Biochemist: The target is V-set and transmembrane domain-containing protein 5, from amniotes, and the binder is a nanobody.

Target: MGSPEDAQDKHMRWARGSAGQGVSLYIPQSAINATVEEDILLSVEYSCHGVPTIVWRYTSNWGVQKIVEWKPGTQANISQSHKDRVCTFDNGSIQLFSVGVRDSGYYVITVTESLGSSQFGTIVLHVSESTTEEIELQDVEC

Starting nanobody: DVQLQASGGGSVQAGGSLRLSCVASQNISKFFLMGWYRQVPGSQRERVALILDIYIVYAGSVEGRFTISRDNAKNSIYLQMNNLKPEDSAVYYCRAETDDDYWGQGTQVTVSS

Predicted complex (target, then binder):
Amino acid sequence: MGSPEDAQDKHMRWARGSAGQGVSLYIPQSAINATVEEDILLSVEYSCHGVPTIVWRYTSNWGVQKIVEWKPGTQANISQSHKDRVCTFDNGSIQLFSVGVRDSGYYVITVTESLGSSQFGTIVLHVSESTTEEIELQDVEC
Amino acid sequence: DVQLQASGGGSVQAGGSLRLSCVASQNISKFFLMGWYRQVPGSQRERVALILDIYIVYAGSVEGRFTISRDNAKNSIYLQMNNLKPEDSAVYYCRAETDDDYWGQGTQVTVSS
């Protein structure tokens, strides 16, 4: 008699963790190519219970730096390095304005719910001086 | 609470190899960043090799000679250091980050001419 209680020790814990206690995080495009002076959306979607704390970090050759931290529905705490260059969205996304070659690198999001469960993901951004692509992506206004 | 235990340092002649290990007290899959840094006295701690989510990043000075790897079953990361040079001499620290930043105790690597 293979009961659901046996699956609960392993499979149900995984299901409850995903559905009831965990953070899910989806990143539609984890590698972005851009040209200088473009505005870039670092797009994510998350789900969790309650209102999480969201942090974006930028990794450079010098280390990892916090860009912004916020709870959706409240004002974001934007670091001095990105003052006036970043805006946030309730779905966890951020927009970087007027990127330069120095903005190339790794951008890490962490989503942490109030009970401490968290998830993270990374978007790599490459900014170049030119592109053969003239497709303008949908503008997102803050 | 996370504890990181670094080991595997020692003395070696130039051109030699060493393998550093870092064992975490918790499941390492929760850390978005794990890796190795090094410090020479009087200097700032510098990045050597990082696993950042699914990406691996090396300092230019070690690329091609050092290889970082992870073993989730053993809650460990490793740094294989080949073709060592005297300028690789330093205290090597492992690091892990989630919401908080965790550092192991250093392990000394000394490469003699």

Where do they meet?

Structural biologist: On the target's strands bearing Arg57, Tyr106, Val108, Phe120 and Thr122, and the loop around Asn61. Numbering is sequential along each chain, with no antibody scheme. Every structure and binding outcome here is a computer prediction, not a measurement.

Biochemist: In the first round, does leucine in place of Thr98, a binder CDR3 residue grazing the target's Arg57, gain or lose affinity?

Structural biologist: It loses predicted affinity. The variant has no reliable pose, so the contacts offer no explanation.

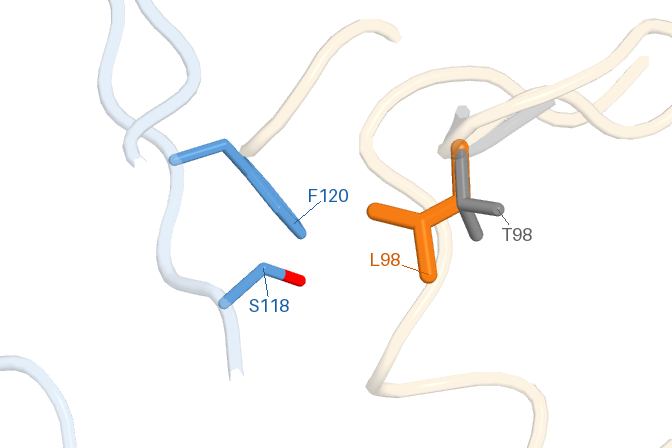
Leucine in place of Thr98 near the target's Ser118 and Phe120, with old side chains gray, new ones orange and target residues blue. Here and below, any dashes link polar atoms that lie close in one sampled model; the text counts only contacts that most of the models share.

Biochemist: Take arginine in place of Phe32 and asparagine in place of Thr98. The binder's Phe32, in CDR1, rests against the target's Arg57, Val108 and Phe120. Worth it?

Structural biologist: Probably not; predicted binding falls sharply, and the pose is uncertain. Arginine may be repelled by Arg57 and suit its hydrophobic neighbours poorly, though either mutation could be responsible.

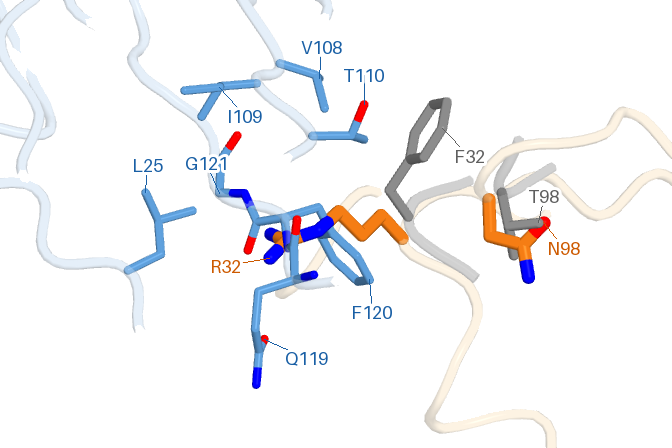
Arginine in place of Phe32 and asparagine in place of Thr98, with the target's Val108, Thr110 and Phe120.

Biochemist: What is your verdict on arginine in place of Phe31 and proline in place of Tyr55? Phe31 skims the target's Phe120, while Tyr55, in CDR2, lies against its Tyr106, Thr122 and Val124.

Structural biologist: Very unfavourable; modelled binding drops steeply, with no dependable pose. Proline removes a broad aromatic surface and constrains the backbone, which plausibly contributes.

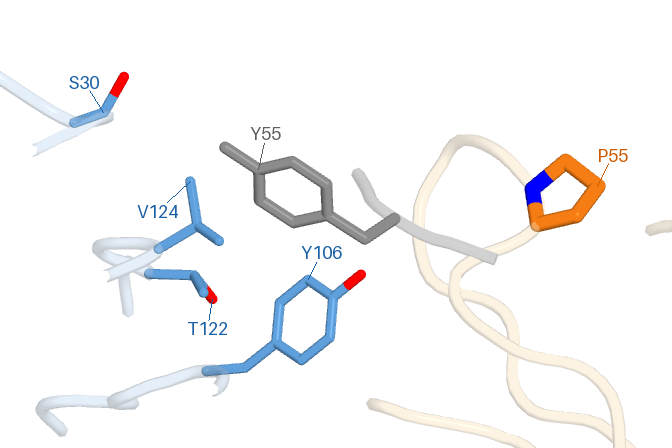
Proline in place of Tyr55, with the target's Tyr106, Thr122 and Val124.

Biochemist: Does isoleucine in place of Phe31, with aspartate in place of Glu97, strengthen the hold? Glu97, in CDR3, forms a salt bridge with the target's Arg57.

Structural biologist: No, predicted binding gets much weaker, and the placement is doubtful. Aspartate keeps the charge but is a carbon shorter, so it may not reach. The loss of Phe31's ring could also matter.

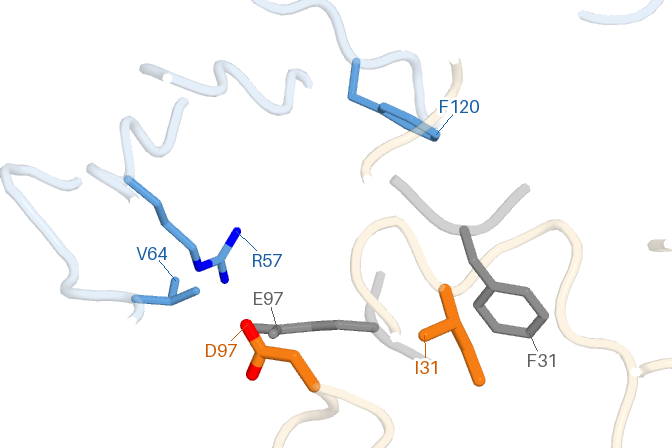
Isoleucine in place of Phe31 and aspartate in place of Glu97, with the target's Arg57, Val64 and Phe120.

Biochemist: Does it hold as well with phenylalanine in place of Ser29 and threonine in place of Asp53? Ser29, in CDR1, brushes the target's Phe120. Asp53, in CDR2, touches Phe120 and hydrogen-bonds to the backbone and side chain of the target's Thr122.

Structural biologist: No, far less well in the prediction, and no clear pose emerges. Threonine may be unable to reproduce the carboxylate's hydrogen bonds.

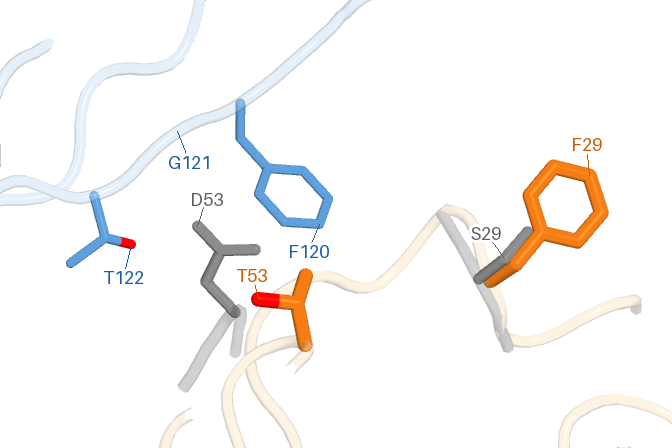
Phenylalanine in place of Ser29 and threonine in place of Asp53, with the target's Phe120 and Thr122.

Biochemist: Is it less sticky with threonine in place of Asp53 and asparagine in place of Asp99, whose CDR3 side chain hydrogen-bonds to the target's Thr112?

Structural biologist: Yes, it is predicted to be much less sticky, again without a trustworthy pose. Both rounds with threonine at 53 fare badly, which casts suspicion on it, though neither isolates it.

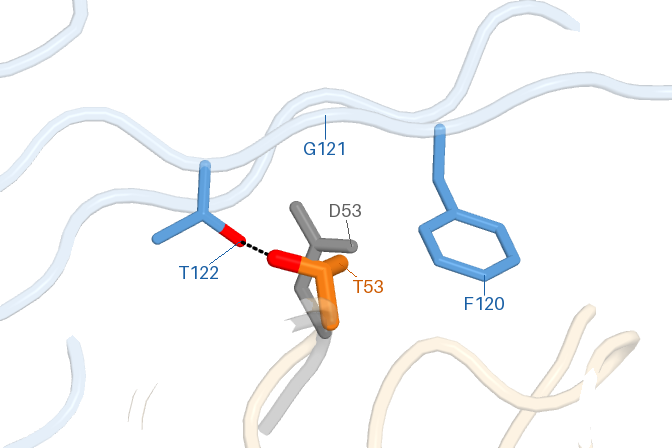
Threonine in place of Asp53, with the target's Phe120, Gly121 and Thr122.

Biochemist: Is affinity gained or lost with leucine in place of Phe31 and glutamine in place of Phe32, the CDR1 rings near the target's Phe120?

Structural biologist: Computed affinity is lost, and the pose is unresolved. Removing both rings probably leaves less hydrophobic surface against the target.

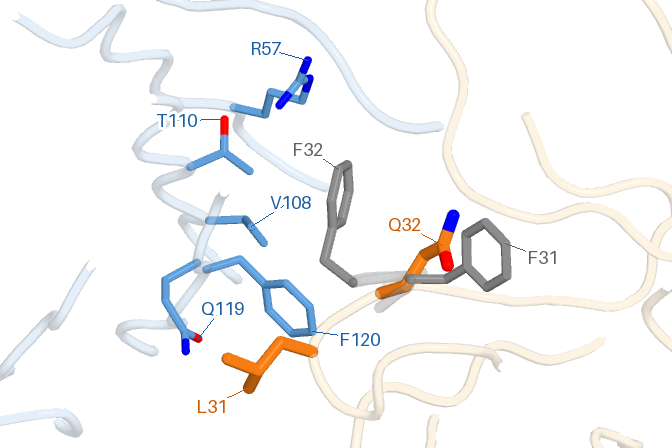
Leucine in place of Phe31 and glutamine in place of Phe32, with the target's Arg57, Val108 and Phe120.

Biochemist: Is valine in place of Phe31 worthwhile, together with leucine in place of Tyr55, the ring against the target's Tyr106 and Val124?

Structural biologist: Probably not; a large fall in binding is predicted, with no settled pose. Both replacements are hydrophobic, so size or ring shape may matter at one or both positions.

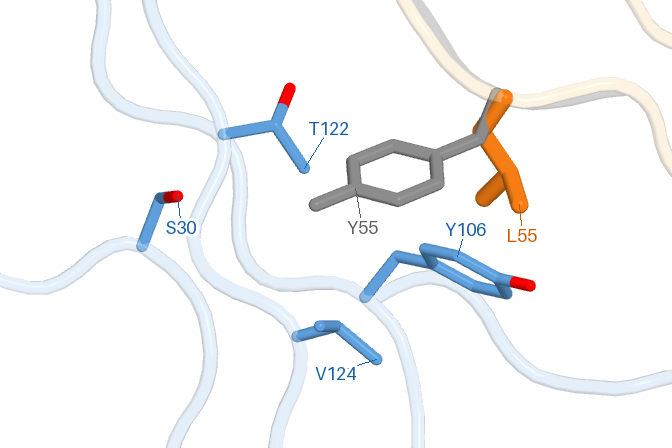
Leucine in place of Tyr55, with the target's Tyr106, Thr122 and Val124.

Biochemist: And your verdict on just glutamate in place of Asp53, the hydrogen-bond partner of the target's Thr122?

Structural biologist: Unfavourable; modelled binding goes down and the pose is unreliable. The charge is unchanged, so this spot probably needs aspartate's particular length and geometry.

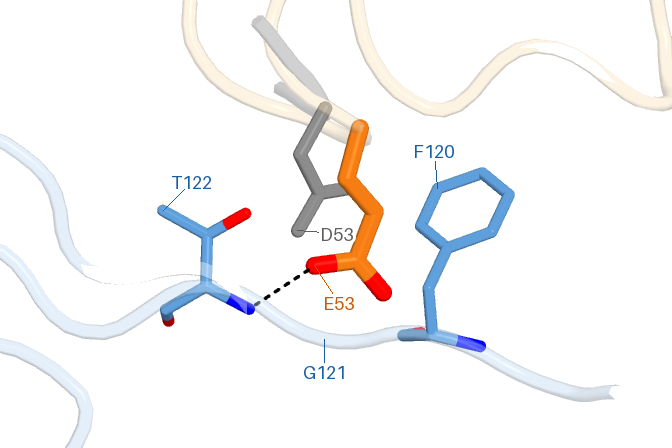
Glutamate in place of Asp53, with the target's Phe120, Gly121 and Thr122.

Biochemist: Do phenylalanine in place of Leu52 and isoleucine in place of Thr98 tighten the hold? Leu52, in CDR2, nestles among the target's Thr59, Tyr106 and Val108.

Structural biologist: No, predicted binding is far weaker, with no convincing placement. A ring may crowd the space leucine fills, but isoleucine could share the blame.

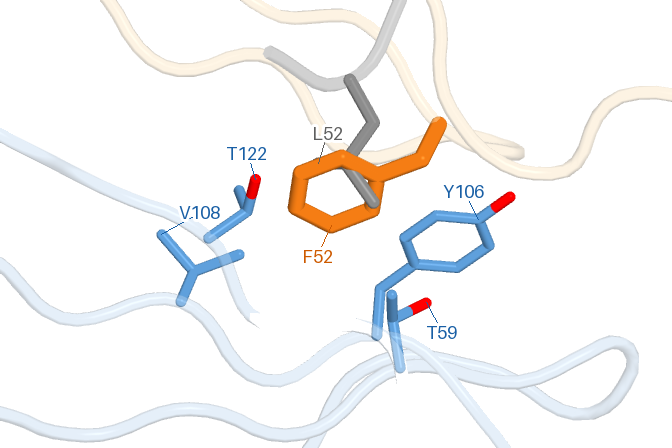
Phenylalanine in place of Leu52, with the target's Thr59, Tyr106 and Val108.

Biochemist: Is the hold preserved with lysine in place of Ser29 and leucine in place of Phe31? Both original residues only skim the target's Phe120.

Structural biologist: No, it is expected to be much poorer, and the pose is uncertain. Such light contacts don't explain so large a loss.

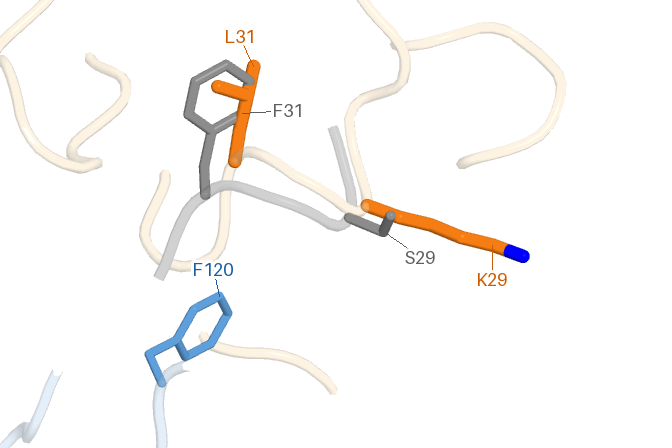
Lysine in place of Ser29 and leucine in place of Phe31, with the target's Phe120.

Biochemist: Does stickiness drop with glutamate in place of Leu52 and arginine in place of Tyr55, which flank the target's Tyr106?

Structural biologist: Yes, the model makes it less sticky and cannot place it securely. Burying charges against this largely hydrophobic patch would probably be costly.

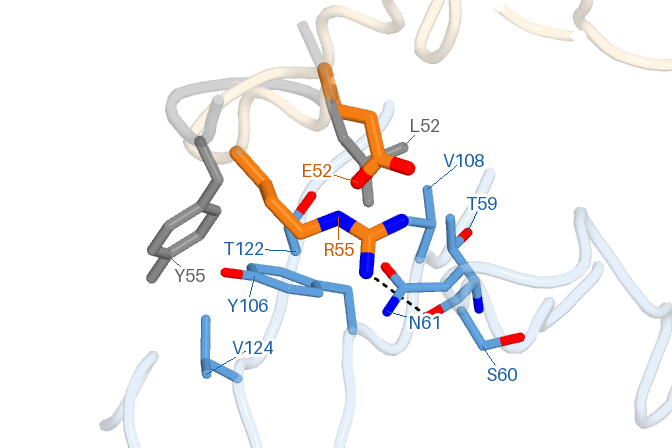
Glutamate in place of Leu52 and arginine in place of Tyr55, with the target's Tyr106, Val108 and Val124.

Biochemist: Do we gain or lose affinity with proline in place of Lys30 and leucine in place of Val57? Lys30, in CDR1, grazes the target's Phe120, and Val57, in CDR2, sits against its Tyr106.

Structural biologist: We gain predicted affinity, and this becomes the working design. The pose shifts: Pro30 and Phe31 settle against Phe120, while Leu57 meets the target's Asn61. The binder's Leu33 picks up the target's Thr59 and Gly63, and Phe32 leaves its former partners. Proline may stiffen CDR1 and offer Phe120 a nonpolar ring, but neither mutation can be credited alone.

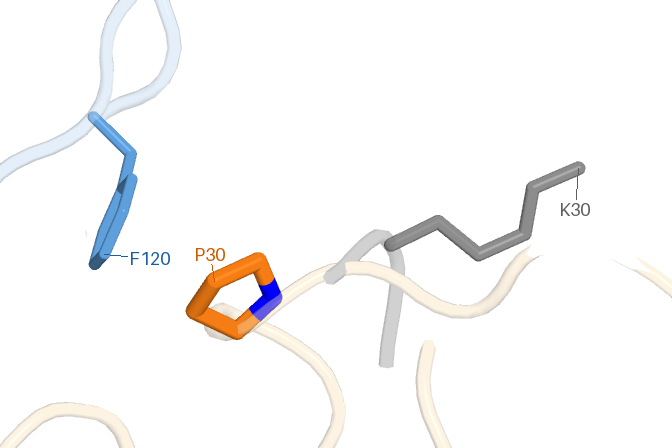
Proline in place of Lys30, with the target's Phe120.

Biochemist: On this working design, is leucine in place of Thr98 worth it? The threonine now lightly touches the target's Arg57 and Val64.

Structural biologist: Probably, yes. A gain in binding is predicted, so it is carried forward. Leu98 lies against Arg57, presumably along the side chain's nonpolar stem. The same mutation hurts the starting design, so its value seems to depend on the shifted pose.

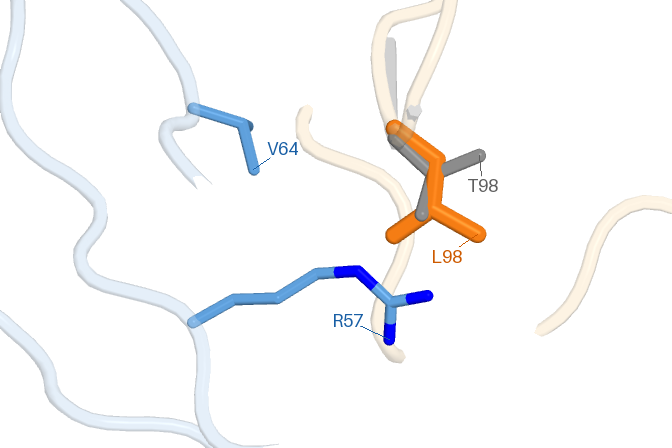
Leucine in place of Thr98, with the target's Arg57 and Val64.

Biochemist: How do you judge leucine in place of Ile56 with phenylalanine in place of Leu57? In CDR2, Ile56 has no lasting target contact, and Leu57 touches the target's Asn61.

Structural biologist: Favourable; computed binding goes up, and both are kept. Leu56 also makes no persistent contact, and Phe57 stays against Asn61. A flat ring may cover that loop better, though an indirect effect of Leu56 is possible.

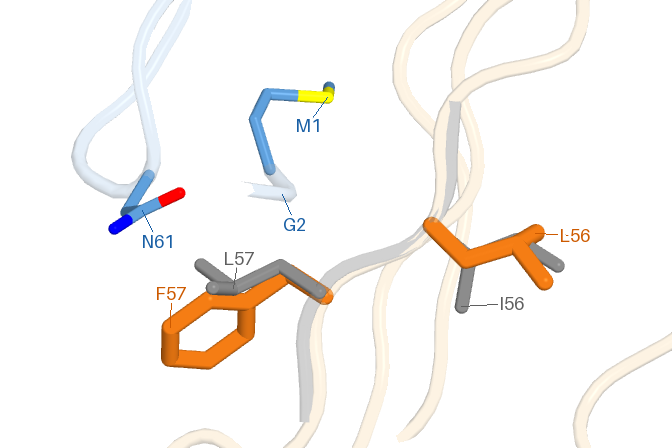
Leucine in place of Ile56 and phenylalanine in place of Leu57, with the target's Asn61.

Biochemist: Which design is best overall?

Structural biologist: That one, carrying Pro30, Leu56, Phe57 and Leu98. Its interface is confidently modelled, and its predicted binding is far better than at the start.

Final nanobody: DVQLQASGGGSVQAGGSLRLSCVASQNISPFFLMGWYRQVPGSQRERVALILDIYLFYAGSVEGRFTISRDNAKNSIYLQMNNLKPEDSAVYYCRAELDDDYWGQGTQVTVSS

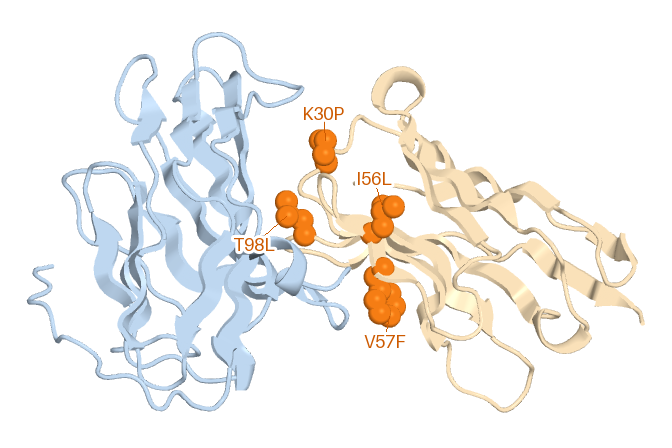
The final complex, with the target pale blue, the binder pale orange and side chains that differ from the start as orange spheres.

Biochemist: So what does this target want from a binder?

Structural biologist: The predictions favour nonpolar cover with precisely placed acids. The binder's Leu52 and Tyr55 cover the target's Tyr106, Val108 and Val124, while Pro30 and Phe31 meet its Phe120. Along the target's stretch from Thr59 to Val64, they favour the binder's hydrophobic Leu33, Leu50 and Phe57, alongside framework Arg47.

The binder's short Asp53 hydrogen-bonds to the target's Thr122. The target's Arg57 takes a leucine at binder position 98, in the shifted pose, and a salt bridge now from Asp99, while Glu97 hydrogen-bonds to the backbone of the target's Val64.

The predictions argue against lengthening Asp53 and, more tentatively because those mutations come in pairs, against replacing Phe31 or Tyr55, or putting bulk or charge at 52.